# Designing a minibinder against an ArsR family regulator

The target is an ArsR family transcriptional regulator, and the site spans helices near its N-terminus and a long helical stretch leading into a loop-rich tail. Every structure and outcome here is a computer prediction, with nothing measured in an assay.

The target sequence: MGEYQLDSVLSAVADPTRRAILDRLRVSDARVTELAREFPISLNSTSKHIKVLERAQLVHRHVRGRDHVLSLRAEALGDAVAWMTQYREFWEQRLAALEAFVLAGDPEAGDPEAGDGRADDAAPPSSPDDAPKGAAR

The starting binder, 69 residues with two helices: MSDAEAKELGKEAEEFARNMRKLFEKAEGDPGLYELLAPFVPVYFKALRVIRMYRRYRRRKERRRARSQ

Predicted complex (target, then binder):
């Protein structure tokens, strides 16, 4: 439940243009054509951004006559922030459980090279995806 | 938890770490996105460490089984 919803919200707000659209809608509702004129992107690109925000439930579209009027779903944004906090805590707990499972089965109590004399543990552990956010180490 | 549950959790942790890495890479040069992701930095590094621990655990367990036939 929480993982794919968070992916949707994070993907939606990961783009500075989409965040600028949300900030604009915080001030007032807007027609799609108004947003397309206010941002330095094409109408087609504006429409694609709006669809992403709609799928994430951060923006709602109302049809009023021939106009498509967009409004911010501010409550949904607050719910999304709460979801991000719960998702972080969820993974903190799951990783702690996996760590405890590993330590119970291989506590390393006697030998840093408990891999039967191999020196693998003397080197920095390798990552499956090599995740070098790493300068802040 | 069981070995099967730990194996599945390990796969999910790897997917979580991959998704977070992509988001942090996208946040380079985007202070707004980085601010949203900053609370995840500690759990991301914990994921990397625990994944490495779990992989080592599996390799050691598999080597012990192979030796005992």
């Amino acid at each position: 439940m929480g993982e794919y919803q968070l992916d949707s919200v994070l993907s939606a707000v990961a783009d500075p243009t989409r965040r600028a659209i949300l900030d604009r809608l915080r001030v007032s509702d807007a027609r799609v054509t108004e947003l397309a004129r206010e941002f330095p992107i094409s109408l087609n690109s504006t429409s694609k951004h709006i669809k992403v925000l709609e799928r994430a439930q951060l923006v709602h579209r109302h049809v009023r006559g021939r106009d498509h009027v967009l409004s911010l779903r501010a409550e949904a944004l607050g719910d999304a922030v709460a979801w991000m906090t719960q998702y972080r805590e969820f993974w903190e707990q799951r990783l702690a459980a996996l760590e405890a499972f590993v330590l119970a089965g291989d506590p390393e109590a006697g030998d840093p090279e408990a891999g039967d004399g191999r020196a693998d543990d003397a080197a920095p552990p390798s990552s499956p995806d090599d995740a070098p956010k790493g300068a802040a180490r | 938890m069981s070995d099967a549950e730990a194996k599945e959790l390990g796969k999910e942790a790897e997917e979580f770490a991959r998704n977070m890495r992509k988001l942090f890479e996208k946040a380079e040069g985007d202070p707004g996105l980085y601010e949203l992701l900053a609370p995840f930095v500690p759990v991301y590094f914990k994921a990397l460490r625990v994944i490495r621990m779990y992989r080592r655990y599996r390799r050691r367990k598999e080597r012990r089984r192979a030796r005992s036939q």

Each step mutates the parent sequence, meaning the best design so far.

## 1. Leu23Lys, Val43Leu, Tyr44Glu

What is your verdict on Leu23Lys, Val43Leu and Tyr44Glu: a help, a hindrance or neither for predicted binding? Neither, really, so the parent sequence stays. Leu43 adds target Arg88 and Leu95 to valine's partners, but Lys23 gives up target Leu10, and position 44 makes no lasting contact either way. The binder shifts and loses some packing on target Trp91, so gains and losses may cancel.

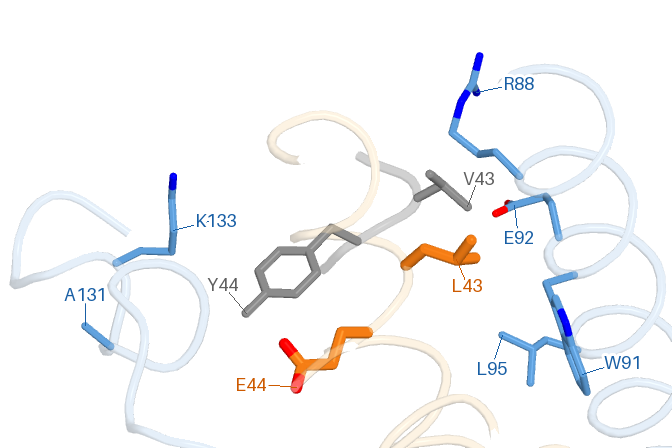
Val43Leu and Tyr44Glu, old side chains gray and new ones orange, with target residues including Arg88, Trp91, Glu92 and Leu95 in blue. These views use one predicted model apiece and draw its polar contacts as dashes; the text goes by what most predictions agree on, which may be fewer bonds.

## 2. Met1Pro, Asp3Glu, Lys11Leu

Do Met1Pro, Asp3Glu and Lys11Leu improve predicted binding, or are they a liability? They are neutral, and we drop them. At the binder's N-terminus, Pro1 keeps target Phe101 but loses Ala97, while the longer Glu3 settles against that same ring. Position 11 stays off the interface.

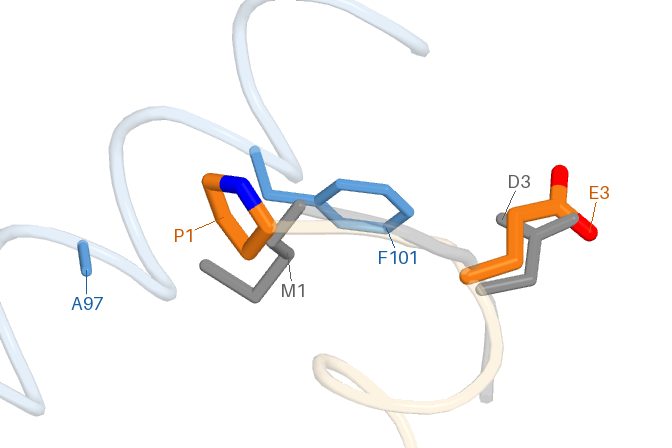
Met1Pro and Asp3Glu beside target Ala97 and Phe101, with the old binder overlaid on the new pose.

## 3. Glu14Gln, Arg56Gln, Arg64Lys

How do Glu14Gln, Arg56Gln and Arg64Lys affect modelled recognition of the target? It looks essentially the same, and the parent sequence stands. Position 14 has no stable partner, and both arginines only graze the target, so there is probably little to lose. Gln56 brushes target Ala109, and Lys64 falls out of contact.

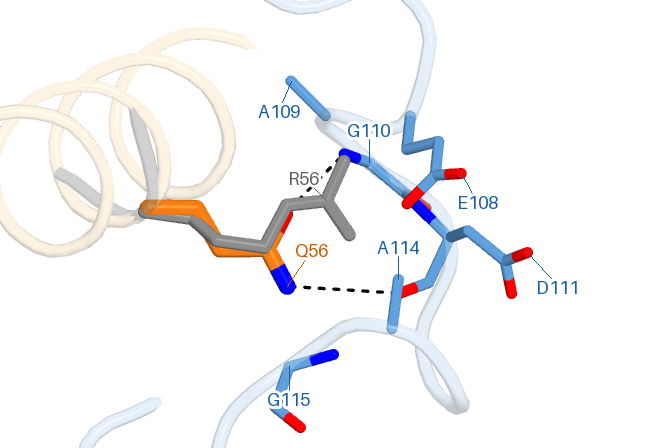
Arg56Gln near target Glu108 and Ala109, with the old binder overlaid on the new pose.

## 4. Asn19Phe, Val43Thr

Do Asn19Phe and Val43Thr leave predicted affinity intact? Yes, it is intact but no higher, so neither is kept. Asn19 only skims target Asp7, whereas Phe19 rests against target Tyr87. Thr43 hydrogen-bonds to target Glu92 but gives up valine's contact with Trp91, perhaps an even trade.

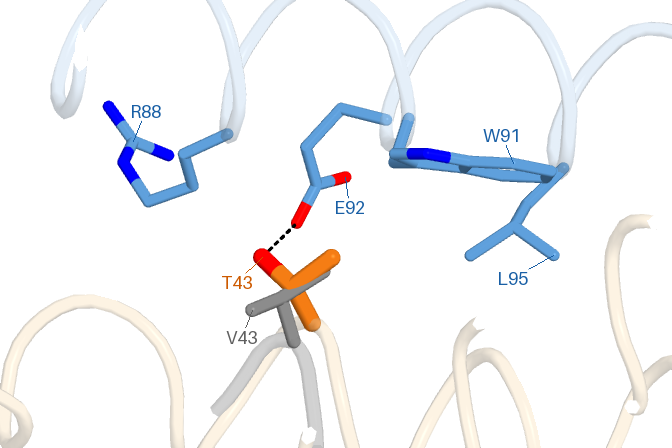
Val43Thr among target Arg88, Trp91, Glu92 and Leu95.

## 5. Leu23Asn, Tyr54Trp, Arg55Asp

Do Leu23Asn, Tyr54Trp and Arg55Asp leave modelled binding intact? Yes, essentially untouched, and we set them aside. Asn23 still meets target Leu10. The larger Trp54 keeps target Leu98 and swaps Val102 for Phe101, one hydrophobic partner for another. Position 55 reverses charge without engaging the target.

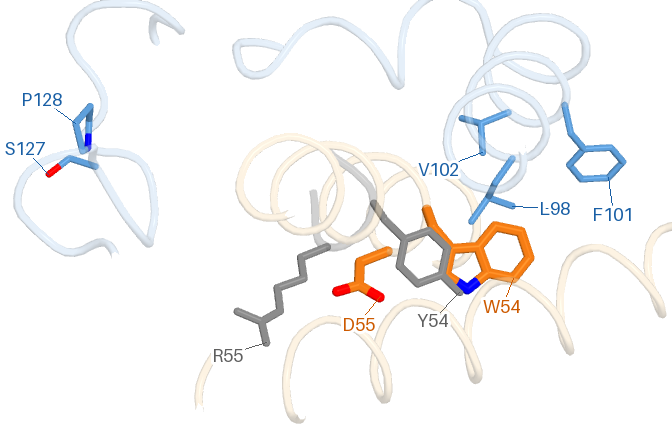
Tyr54Trp and Arg55Asp with target Leu98, Phe101 and Val102.

## 6. Asp3Glu

Does the Asp3Glu variant lose predicted affinity? No, affinity is preserved, and the parent sequence is retained. The extra methylene again turns a glancing touch on target Phe101 into packing, but binder Leu36 loses target Val13. This peripheral contact apparently adds little.

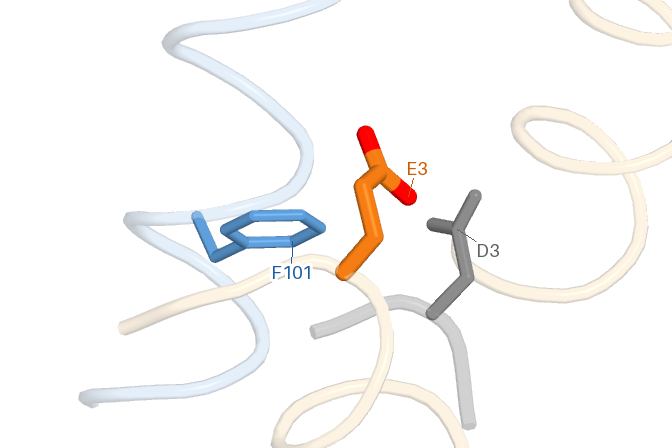
Asp3Glu beside target Phe101.

## 7. Asn19Phe, Leu33Phe

Would you call Asn19Phe with Leu33Phe a help, a hindrance or neither for predicted binding? A help, and this becomes the parent sequence. Phe19 again reaches target Tyr87, and also Pro132. On the binder's second helix, Phe33 covers target Val13 as well as leucine's partner Ala14, plausibly burying more nonpolar surface. Phe19 brought no net gain alongside Thr43, but neither ring is tested alone, so the credit belongs to the pair.

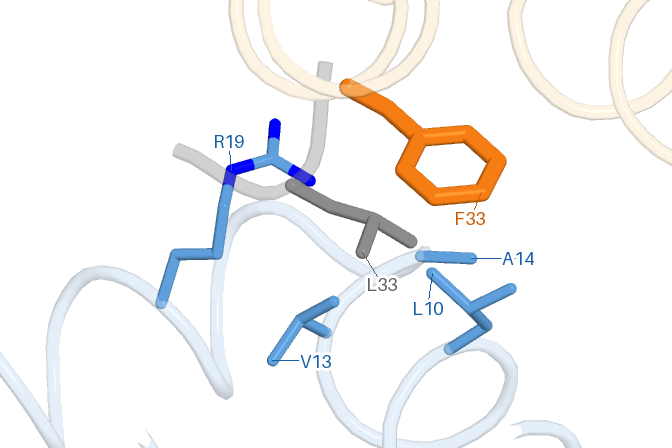
Leu33Phe near target Leu10, Val13, Ala14 and Arg19.

## 8. Arg52Tyr, Tyr57Trp, Arg60Phe

Are Arg52Tyr, Tyr57Trp and Arg60Phe an asset or a liability for modelled binding? Neither, and they are not adopted. Tyr52 reaches the target's tail, hydrogen-bonding to the Asp121 backbone as the pose moves. However, Trp57 loses target Gly105 and Asp106, and Phe60 cannot form arginine's salt bridges to target Asp106 and Glu108. The new contacts may simply offset those losses.

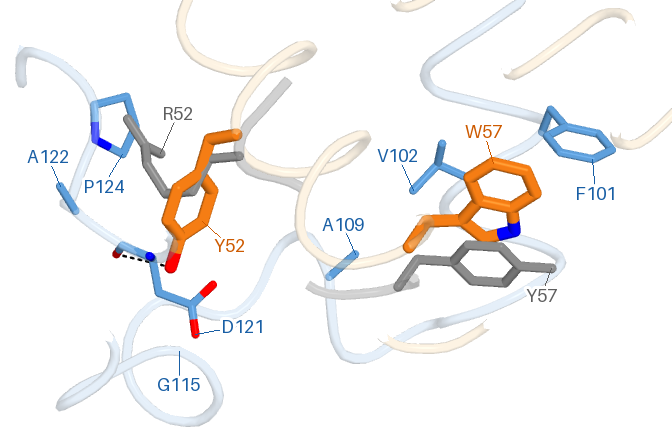
Arg52Tyr and Tyr57Trp with target Phe101, Val102, Asp121 and Pro124.

## 9. Gly10Phe, Glu15Gly

What do Gly10Phe and Glu15Gly do to predicted recognition? It stays much the same, as does the parent sequence. Despite its bulk, Phe10 only brushes target Leu98, as glycine did. Gly15 loses faint contacts with target Pro132 and Lys133. The binder repositions, but neither residue finds a firm partner.

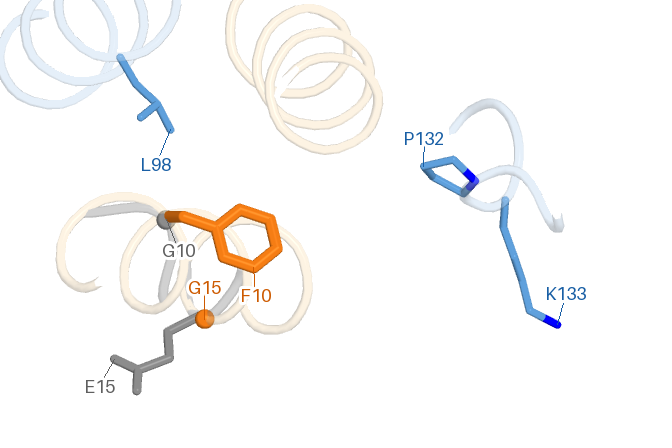
Gly10Phe and Glu15Gly near target Leu98, Pro132 and Lys133.

## 10. Leu9Ile, Glu12Gln, Arg18Leu

Does predicted affinity survive Leu9Ile, Glu12Gln and Arg18Leu? Yes, about unchanged, and we leave them behind. In a shifted pose, Ile9 holds target Arg94 and Leu98 but loses Trp91, and Leu18 lets go of target Ser127. Gln12 replaces the salt bridge to target Arg94 with a hydrogen bond, suggesting that the charge is dispensable.

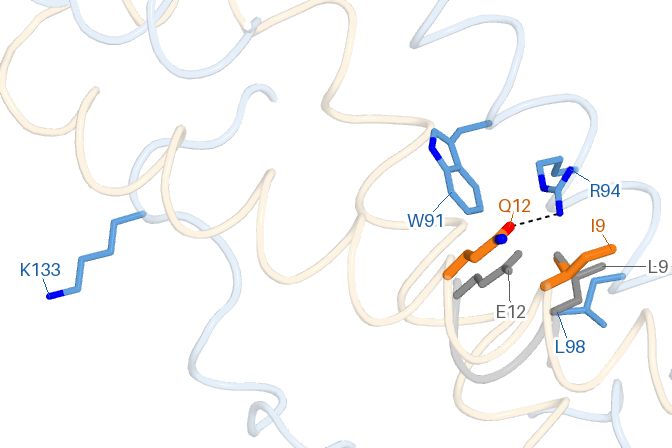
Leu9Ile and Glu12Gln beside target Trp91, Arg94 and Leu98.

## 11. Ala13Ile, Ala47Phe, Arg49Lys

Is modelled binding left intact by Ala13Ile, Ala47Phe and Arg49Lys? No, they impair it and are discarded. Lys49 preserves the salt bridge to target Glu99. Ile13 and Phe47 both press on target Trp91 and Leu95, where the alanines made more limited contact. Meanwhile, binder Leu9 and Glu12 lose target Trp91, and binder Phe19 loses target Tyr87. The added bulk may crowd out its neighbours, though no single mutation can be blamed.

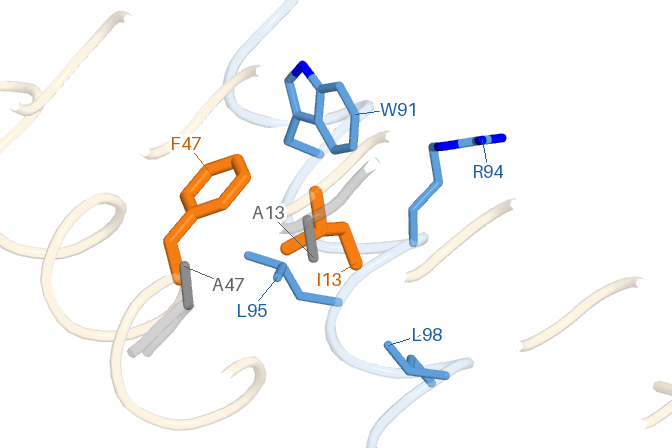
Ala13Ile and Ala47Phe against target Trp91, Leu95 and Leu98.

## 12. Arg18Leu, Arg21Ser, Leu48His

Does the variant with Arg18Leu, Arg21Ser and Leu48His lose predicted affinity? No, it holds level, and the parent sequence remains. Leu18 and Ser21 withdraw from the target's tail, and His48 only skims target Pro124, where leucine packed. Such loop contacts seem to carry little weight.

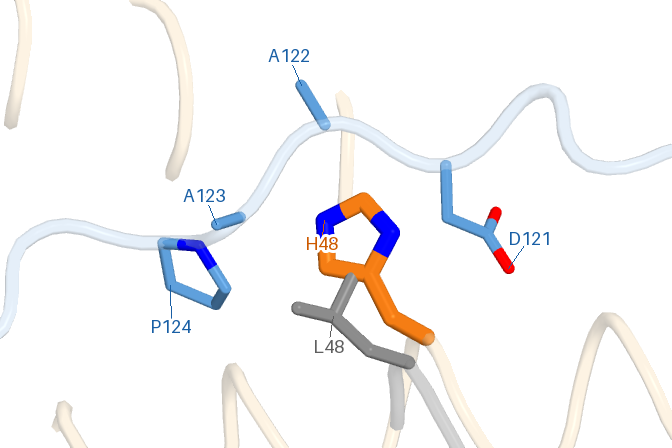
Leu48His near target Asp121, Ala122 and Pro124.

## 13. Tyr34Phe

Is Tyr34Phe a help, a hindrance or neither for computed binding? Neither, so tyrosine stays. With or without its hydroxyl, this ring on the second helix has no consistent target partner here.

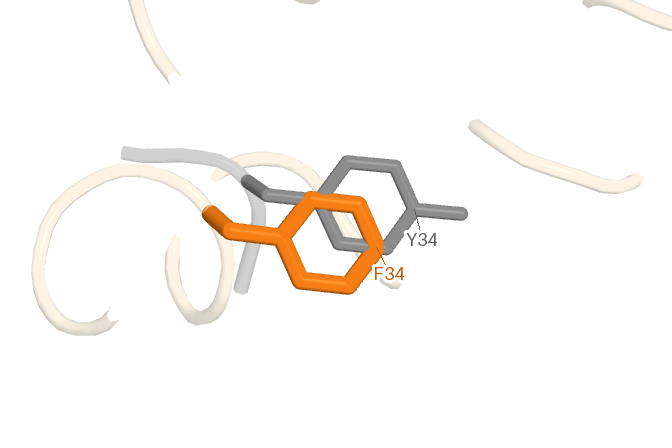
Tyr34Phe, with no target residue near enough to draw.

## 14. Arg55Ser

Does Arg55Ser improve predicted binding, or is it a liability? It is neutral, and arginine stays. The long side chain only grazes target Asp120, so shortening it to serine, which makes no lasting contact, probably sacrifices little.

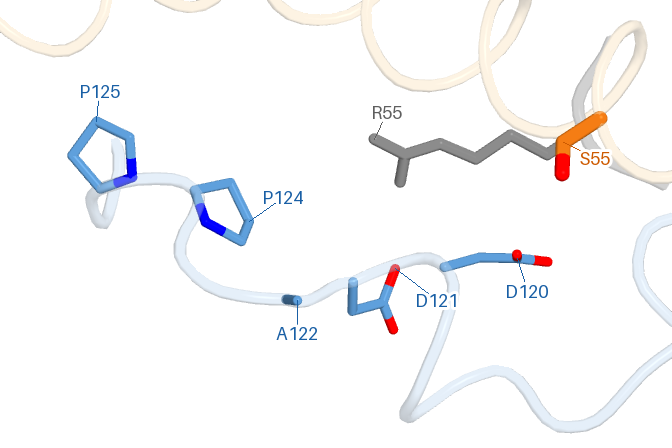
Arg55Ser near target Asp120, Asp121 and Pro124.

## 15. Leu23His

How does Leu23His affect modelled recognition? Recognition improves, giving a new parent sequence. On the binder's first helix, histidine keeps leucine's contact with target Leu10 while packing against and hydrogen-bonding to target Asp7. Binder Lys22 also gains a salt bridge to that aspartate, and binder Phe19 reaches target Leu6 and Asp7.

A polar ring seems to suit this boundary between nonpolar and acidic surface. Lysine and asparagine, tried earlier among other mutations, made no such hydrogen bond, so polarity alone is probably insufficient.

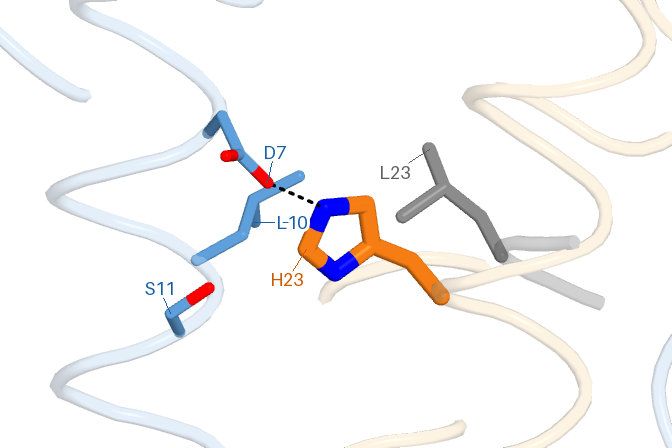
Leu23His beside target Asp7, Leu10 and Ser11.

## 16. Glu25Asp, Leu36Ile, Phe40Met

Do Glu25Asp, Leu36Ile and Phe40Met leave predicted affinity as it is? No, it increases, and all three enter the parent sequence. Asp25 sheds faint tail contacts. Ile36 lies against target Val13, where leucine met Met84, and Met40 retains phenylalanine's partners, target Met84, Tyr87 and Arg88. A branched isoleucine and flexible methionine may fit more snugly, but the contacts do not settle which mutation matters.

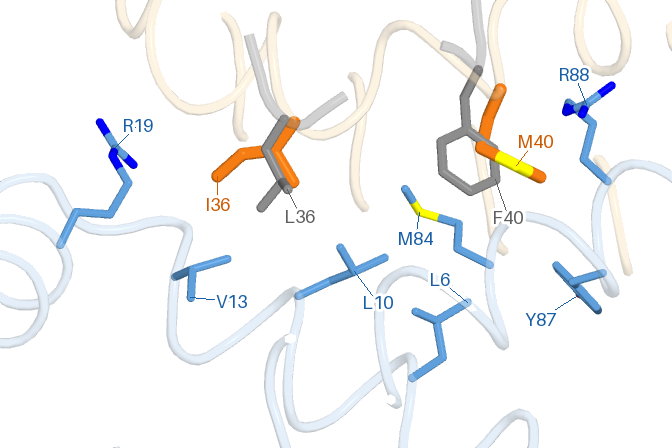
Leu36Ile and Phe40Met with target Val13, Met84, Tyr87 and Arg88.

## 17. Phe24Leu, Tyr54Phe

Do Phe24Leu and Tyr54Phe leave computed binding intact? Yes, essentially untouched, and neither is retained. Leu24 picks up target Pro132, and Phe54 adds target Phe101 to Leu98 and Val102. As with tryptophan earlier, this hydrophobic patch seems to accept a different aromatic ring.

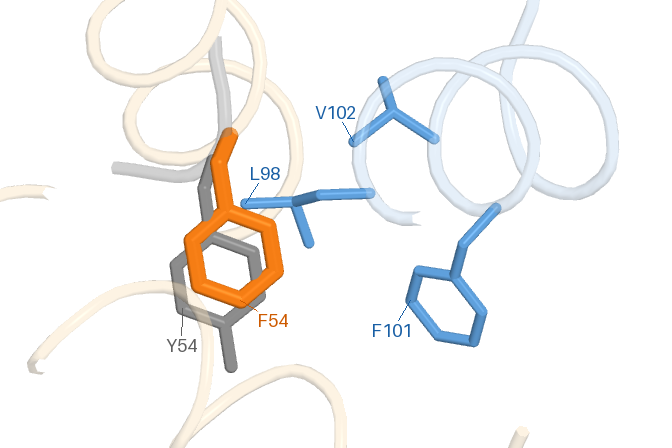
Tyr54Phe against target Leu98, Phe101 and Val102.

## 18. Leu48Val

Does the Leu48Val variant lose predicted affinity? No, it is preserved, and we keep leucine. The shorter valine leaves target Pro124 and merely brushes Asp129, while binder Arg21 and Arg55 find salt bridges in the tail. Again, rearranging tail contacts appears to matter little.

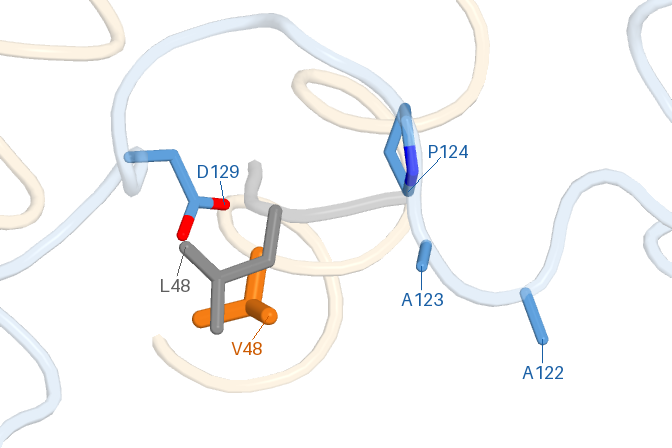
Leu48Val near target Pro124 and Asp129.

## What this target wants

The best design comes from step 16 and carries Asn19Phe, Leu23His, Glu25Asp, Leu33Phe, Leu36Ile and Phe40Met. It is predicted to bind far better than the starting binder, with a confidently modelled interface.

Its sequence: MSDAEAKELGKEAEEFARFMRKHFDKAEGDPGFYEILAPMVPVYFKALRVIRMYRRYRRRKERRRARSQ

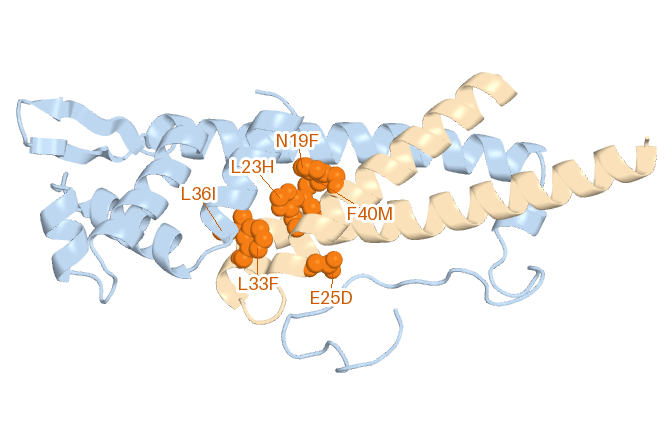
The final complex, target pale blue and binder pale orange, with side chains that differ from the start as orange spheres.

The predictions favor close coverage of the target's N-terminal patch and the neighbouring Met84 and Tyr87. That means aromatic rings at binder positions 19 and 33, nonpolar Ile36 and Met40, and, most clearly, His23 to pack on target Leu10 while hydrogen-bonding to Asp7.

Along the target's Trp91, Leu95, Leu98 and Val102, they favor keeping binder Leu9, Phe16, Val43 and Val50 hydrophobic and positions 54 and 57 aromatic. Binder Arg60, Arg63 and Arg64 complement the acidic stretch beyond, though their charge is not shown to be essential.

They argue against enlarging binder Ala13 and Ala47 together beside target Trp91, and offer little reward for chasing contacts with the target's distant tail.